# Minibinder edits against a Streptomyces DUF1569 domain-containing protein

Target: MSSPDLEQFVQRLHLNIARPEHDLLAPGSTWNLSQTVQHCAQTVRYSVTGYPVLKPAWYRATIGRLAKLVFLRRGAMKHPLGAEIEGAPALDPGLPVSDAAADLADAVALFTGHTAGHATHPAYGHCTHDEFAQLHAMHLADHLPGVATN

Starting binder: DEEFREEIREIFETARRAFKRFIERAARRGEFDDPEELLEESYEELMKFFRENPDFDGSEFARDLAEDVFEDAMRDHRRERRRRRRR

Modelled complex:
């Protein structure tokens, strides 16, 4: 779960973008493909630029740290698929999916090129670059299982 | 898996200290509803996590620690509330 895994995911999304979105999205998704990709782009970009709102310190120190530990050890994430990033711009259901995919590619490029310390994760707290890379890859795979495997 | 259990233990010991600090700070301000609300919300969120992730390695250990931490925090809260009444 490194930066190359994220760039591979972006390439797979590009190759699969014309497929029916039902085949790409996780079962139980409430967002369309464009909204889901926009959400993923926000998550990646904010790990560099700063998340708008953080969960309380007690949450990050307990539930967030436990979740991070469990997910990193398991190599897979399970999380609420319709949970927006608090304070982020609304997800536009009408945005062309190609534009959302381009935004995700830009966010991943920004993340991959970032060599300084990262922003505090709103749930998990402090994360290294490698931890963020793994968490982002797992987050993408949880939202878009049809892209992760094909 | 002693290292993984130790990491879980460290997380909950950090939580224990954080709850104790928050309860004591709130008590100094005369605010006793805030700690009760925090503990209730924290417990509910953590139980939600366990329901969504029932079978991770160390999950039984983590649940047992969580129950102990919240029981201790509630005891601390009740002690601080009792001290306020004496003043």
């Amino acid at each position: 779960m490194s930066s190359p895994d994220l760039e591979q995911f972006v390439q797979r999304l590009h190759l699969n973008i014309a497929r029916p979105e039902h085949d790409l999205l996780a079962p139980g998704s409430t967002w369309n493909l464009s909204q889901t990709v926009q959400h993923c782009a926000q998550t990646v970009r904010y790990s560099v630029t700063g998340y708008p709102v953080l969960k309380p310190a007690w949450y990050r120190a307990t539930i967030g740290r436990l979740a991070k530990l469990v997910f990193l050890r398991r190599g897979a994430m399970k999380h609420p698929l319709g949970a927006e990033i608090e304070g982020a711009p609304a997800l536009d259901p009408g945005l062309p999916v190609s534009d959302a995919a381009a935004d995700l590619a830009d966010a991943v490029a920004l993340f991959t090129g970032h060599t300084a310390g990262h922003a505090t994760h709103p749930a998990y707290g402090h994360c290294t670059h490698d931890e963020f890379a793994q968490l982002h890859a797992m987050h993408l795979a949880d939202h878009l299982p049809g892209v992760a495997t094909n | 898996d002693e290292e993984f259990r130790e990491e879980i233990r460290e997380i909950f010991e950090t939580a224990r200290r954080a709850f104790k600090r928050f309860i004591e700070r709130a008590a100094r301000r005369g605010e006793f509803d805030d700690p009760e609300e925090l503990l209730e919300e924290s417990y509910e969120e953590l139980m939600k996590f366990f329901r969504e992730n029932p079978d991770f390695d160390g999950s039984e250990f983590a649940r047992d620690l969580a129950e102990d931490v919240f029981e201790d925090a509630m005891r601390d809260h009740r002690r601080e509330r009792r001290r306020r009444r004496r003043r």

All structures here are generated by a model, and all binding effects are predicted from them rather than measured.

## Trial 1: S42M

With S42M, the binder is predicted to bind more tightly than the starting design. Position 42, in the binder's second helix, lies against target W58 before and after, while binder A15 loses target T62. Methionine's long, nonpolar side chain probably covers the indole ring better than a small, polar serine. This design becomes the template, the best so far and the basis for further edits.

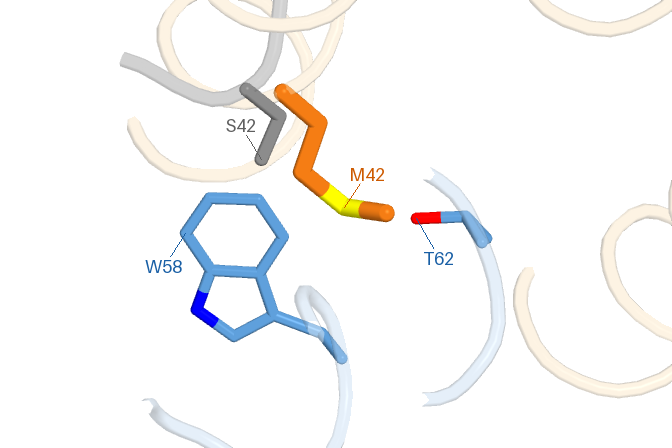
S42M with target W58 and T62, showing the old side chain in gray, the new one in orange and target residues in blue. Throughout, dashed lines are the polar contacts of just the one model drawn; the text goes by what most predictions agree on, which may be fewer bonds.

## Trial 2: I11F

With I11F, predicted binding comes out weaker than for the template. In the first helix, F11 keeps isoleucine's contacts with target T62 and R65 and adds L66, but binder D57 loses its salt bridge to target R73. The rigid ring may fit less comfortably despite reaching more surface. I11 stays.

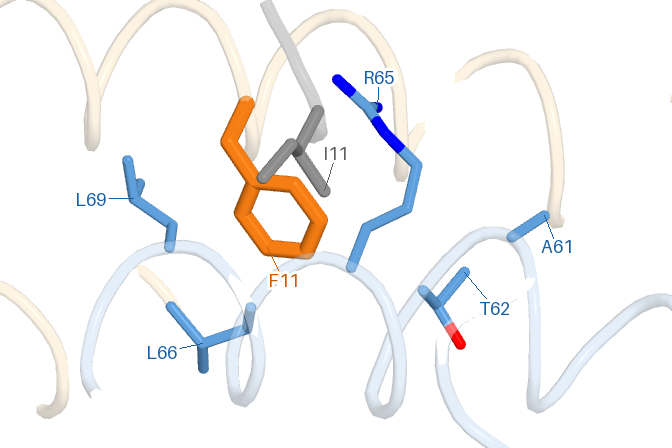
I11F with target T62, R65, L66 and L69.

## Trial 3: A15N

The computed call on A15N is worse. Alanine in the first helix only grazes target T62, whereas asparagine meets A61 and T62 and hydrogen-bonds to the A61 backbone. That bond may not repay the cost of taking a polar amide out of water. The template keeps A15.

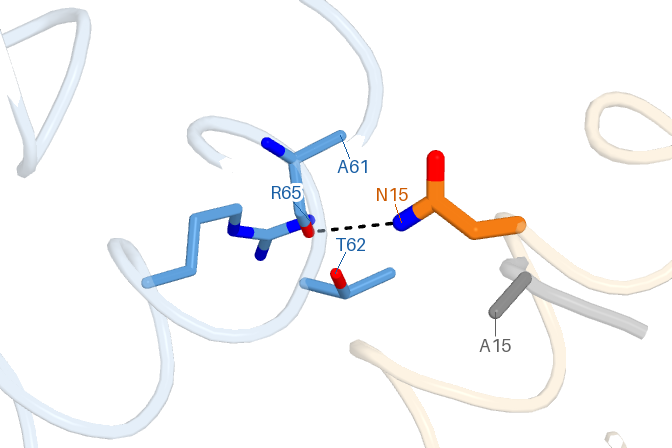
A15N with target A61, T62 and R65.

## Trial 4: F50I

Modelled binding deteriorates with F50I. In the second helix, F50 rests on target L66, while the shorter isoleucine finds no lasting contact. Binder L38 and E41 also lose target W58, and the D57 bridge to target R73 breaks. Phenylalanine's reach appears to matter, and it stays.

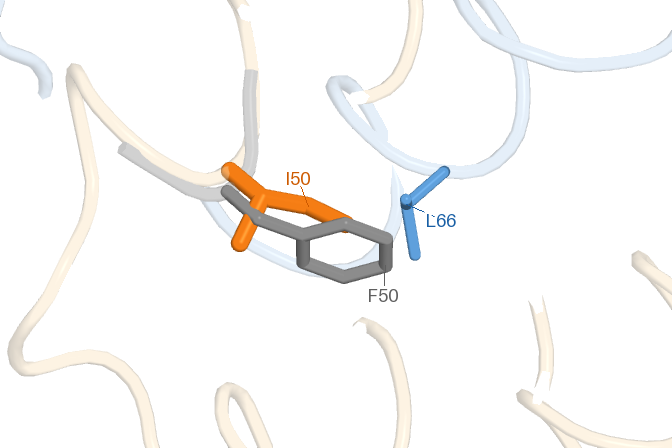
F50I with target L66.

## Trial 5: F22E

F22E is predicted to be neutral for binding. Neither side chain at this first-helix position holds a steady contact with the target, which probably explains why an acid can replace a ring. The edit is not carried forward.

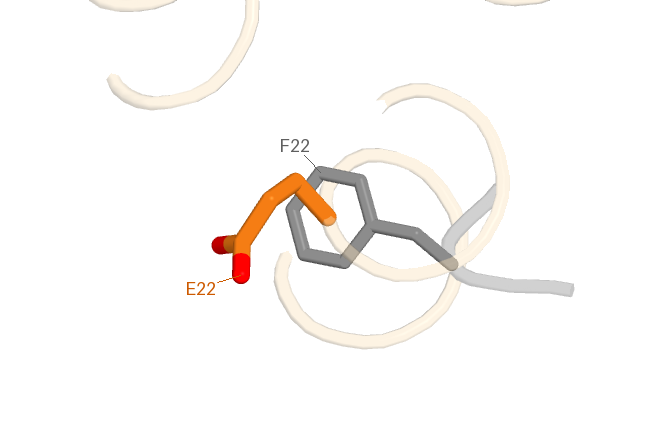
F22E, with no target residue close enough to draw.

## Trial 6: E7W

With E7W, the binder is expected to bind far more loosely. Both side chains lie against target L69 from the first helix, so the contacts do not explain the drop. The indole may simply be too bulky here. E7 remains.

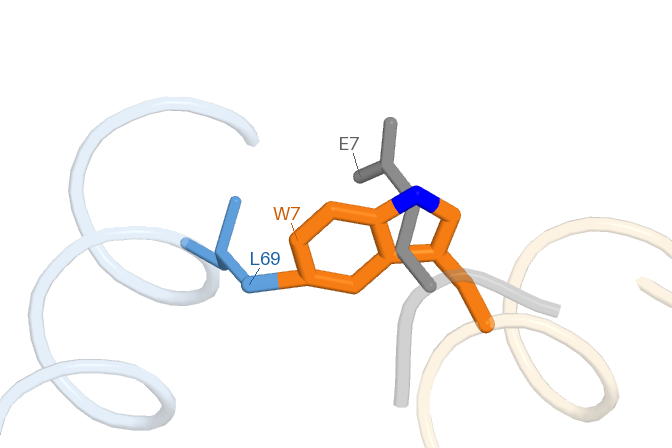
E7W with target L69.

## Trial 7: I11E

Predicted binding comes out much weaker with I11E. Glutamate gives up isoleucine's hold on target T62 and R65 and only brushes L69, while binder D57 loses its bridge to target R73. A carboxylate likely suits this leucine-rich stretch poorly. The template is unchanged.

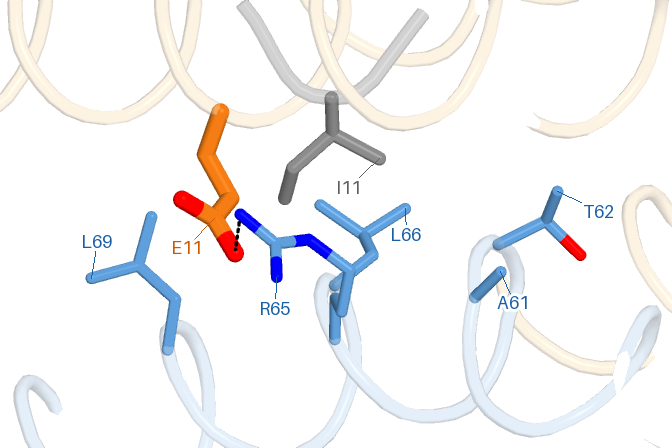
I11E with target T62, R65, L66 and L69.

## Trial 8: N53Y

For N53Y, the prediction is far worse. N53, in the loop after the second helix, sits lightly against target F71 and R74. With tyrosine, the complex cannot be modelled reliably, so no new contacts can be read. The loop may lack room for a ring, and N53 stays.

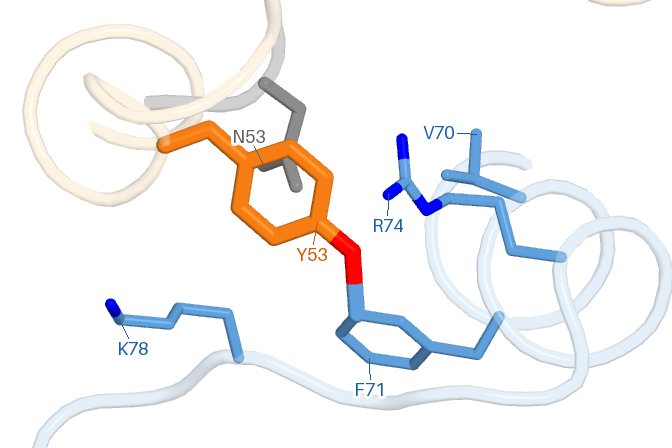
N53Y with target V70, F71, R74 and K78.

## Trial 9: F50Y

Computed binding deteriorates sharply with F50Y. Phenylalanine contacts target L66, but the tyrosine variant has no trustworthy placement on the target. The only addition is a hydroxyl, so this result and F50I together suggest a snug, nonpolar site. F50 is retained.

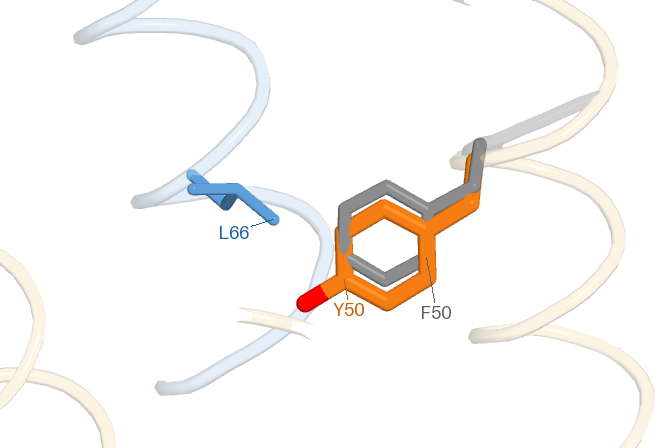
F50Y with target L66.

## Trial 10: F49I

F49I is predicted to be strongly unfavorable for binding. From the second helix, F49 spans target L66, A67 and V70. Isoleucine keeps L66 and A67 but trades V70 for I63. It seems too short to cover the same nonpolar patch, and the edit is dropped.

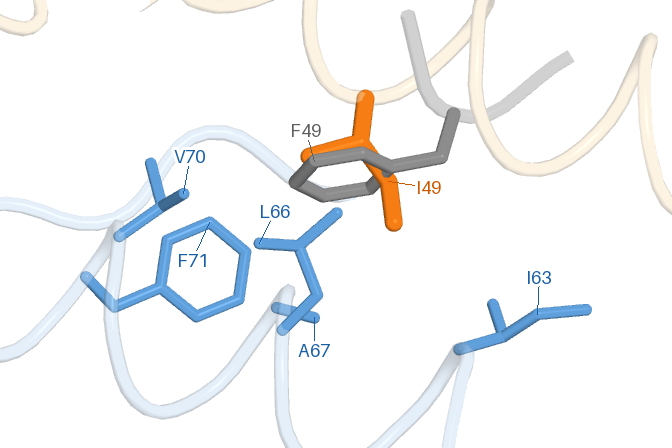
F49I with target I63, L66, A67, V70 and F71.

## Trial 11: F4Y

With F4Y, the binder is predicted to bind more tightly than the template. Near the start of the first helix, F4 touches target L69, V70 and R73, while Y4 touches only R73. Binder E7 moves from target L69 into a salt bridge with R73, binder D57 loses its own, and I11 moves from target R65 to L69.

Tyrosine's more polar ring may suit an exposed arginine, though the contacts do not single out a cause. F4Y/S42M becomes the template.

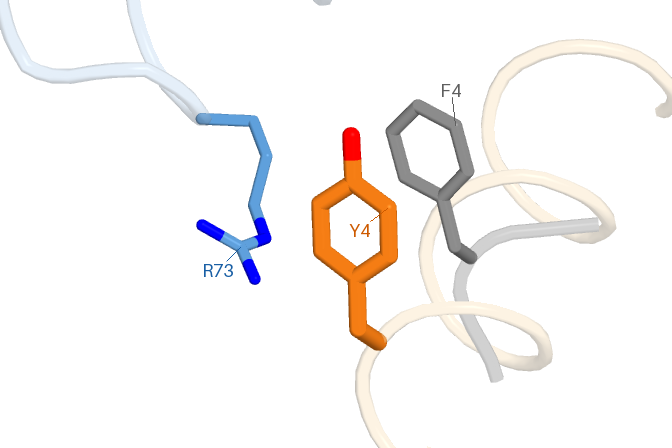
F4Y with target R73, the old binder laid onto the new pose.

## Trial 12: E7A

With E7A, predicted binding comes out about equal to the template's. Alanine still touches target R73 but cannot form the salt bridge, and binder Y4 loses R73 as well. The bridge therefore seems to contribute little, as is common for exposed ion pairs. The template keeps E7.

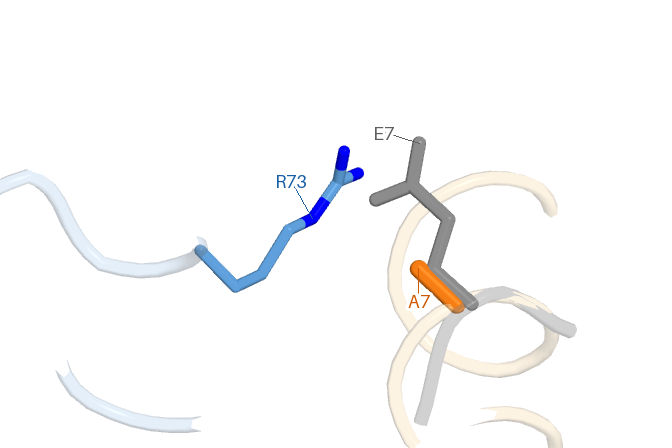
E7A with target R73.

## Trial 13: I8V

The computed call on I8V is no real difference. Neither residue at this first-helix position engages the target consistently, so removing one carbon probably costs little, even though binder F56 loses target R74. I8 stays.

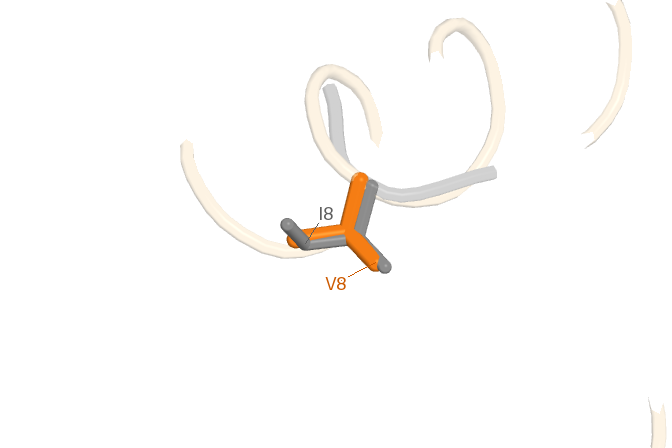
I8V, with no target residue close enough to draw.

## Trial 14: P54L

Modelled binding falls steeply with P54L. This loop proline has no stable target contact, and leucine only skims target V70 and R74. Farther away, binder Y4 loses target R73, and E10 takes over the salt bridge from E7. Proline restricts the backbone and may hold the loop in shape for its neighbors. It is kept.

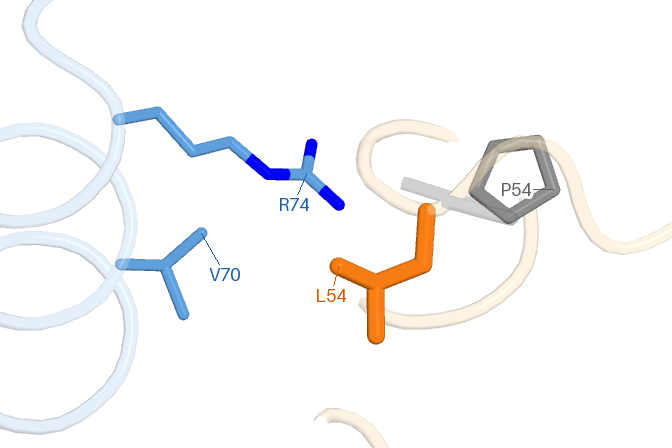
P54L with target V70 and R74.

## Trial 15: I11F

On the template carrying Y4, I11F is predicted to be highly unfavorable. Isoleucine now lies against target L69 and R73, whereas phenylalanine sits at T62, R65 and L66. Binder E7 loses target R73, and T14 loses target L69. As in trial 2, the ring seems to fit less well than a compact, branched side chain. I11 remains.

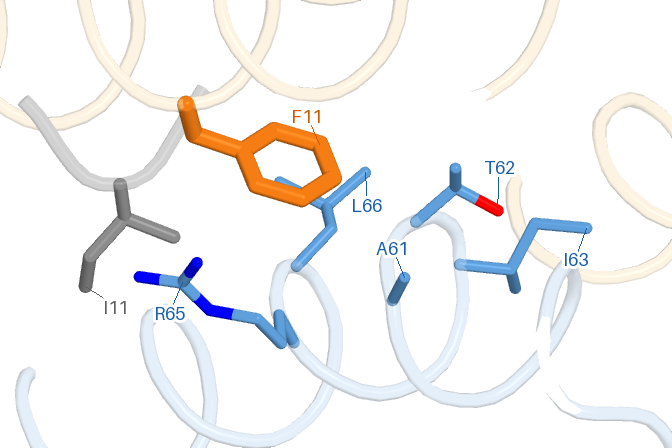
I11F with target T62, R65 and L66, the old binder laid onto the new pose.

## Trial 16: F56D

With F56D, the binder is expected to hold the target far more loosely. From the loop, F56 lies across target V70 and R74, which aspartate hardly reaches. The binder repositions, and its E7 and I11 leave target R73. A negative charge near arginine apparently cannot replace the ring's nonpolar surface. F56 stays.

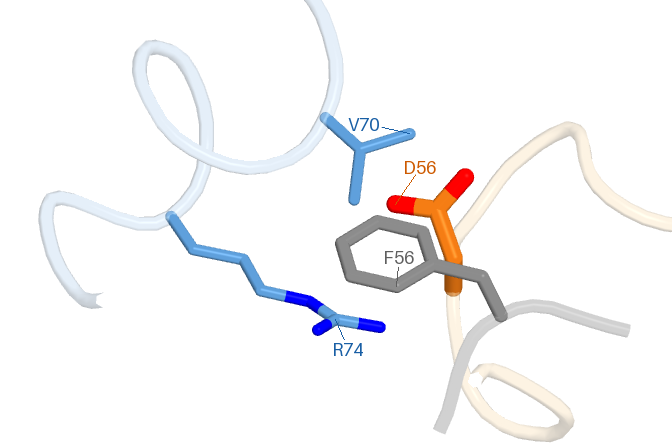
F56D with target V70 and R74.

## Trial 17: E7D

Predicted binding with E7D is roughly level with the template's. The shorter acid keeps both the contact and the salt bridge with target R73. Binder I11, N53 and D55 pick up target V70, F71 and R74 respectively, to no apparent benefit. The edit is not adopted.

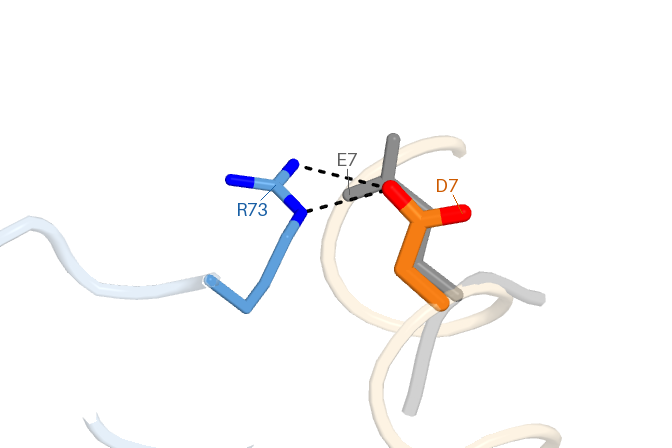
E7D with target R73.

## Trial 18: F49M

F49M is judged far worse in the prediction. Phenylalanine covers target L66, A67, V70 and F71, while methionine keeps only L66 and A67. Like isoleucine, it is hydrophobic yet misses V70, which suggests that this patch needs a broad ring. F49 is retained.

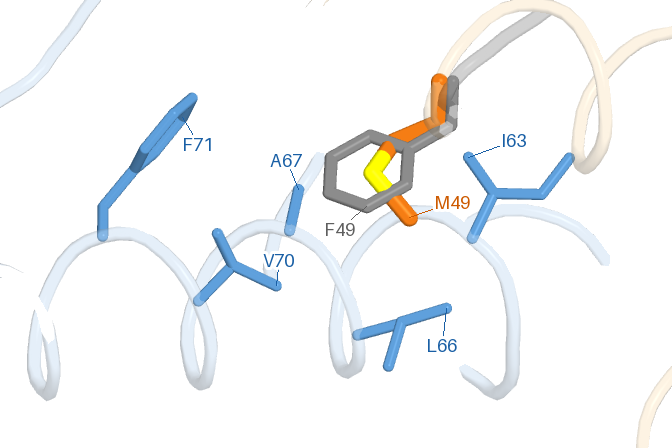
F49M with target I63, L66, A67, V70 and F71.

## Trial 19: F61Y

Computed binding holds steady with F61Y. In the third helix, F61 just grazes target L66, and tyrosine makes no persistent contact. Binder E7 leaves target R73 for L69 while D1 bridges to R73, again suggesting that the E7 bridge is dispensable. The template is unchanged.

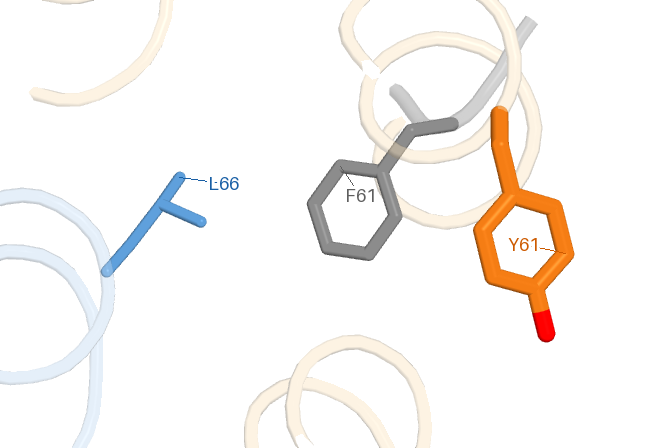
F61Y with target L66.

## The final design

The best design is F4Y/S42M, predicted to bind better than the start, with a confidently modelled interface.

Final binder: DEEYREEIREIFETARRAFKRFIERAARRGEFDDPEELLEEMYEELMKFFRENPDFDGSEFARDLAEDVFEDAMRDHRRERRRRRRR

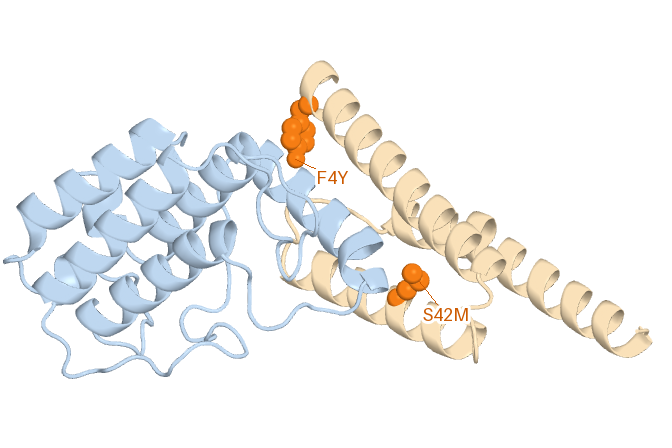
The final complex, with the target in pale blue, the binder in pale orange and the side chains that differ from the start as orange spheres.

## What this target wants from a binder

The predictions favor close nonpolar packing along the target's helical surface from W58 to R74. At the center, they favor phenylalanine at binder positions 49, 50 and 56: F49 over target L66, A67, V70 and F71, F50 on L66, and F56 across V70 and R74. Every replacement tried at these positions weakens predicted binding, whether aliphatic, acidic or just a hydroxyl larger.

Toward the ends of the site, they favor methionine over serine at binder position 42, against target W58, and tyrosine over phenylalanine at position 4, beside target R73. Binder position 11 does best with isoleucine rather than a ring or an acid, position 15 with alanine rather than asparagine, and the loop with N53 and P54 intact.

Binder position 7 accepts alanine or either acid alongside Y4, while tryptophan, tried only alongside F4, is heavily disfavored. Positions 8, 22 and 61 tolerate the edits tried, though F22 does touch target W58, A61 and T62 in the final model. The predictions argue against trading well-fitted nonpolar side chains for extra bulk or polar contacts, since a new hydrogen bond or salt bridge does not by itself improve the design.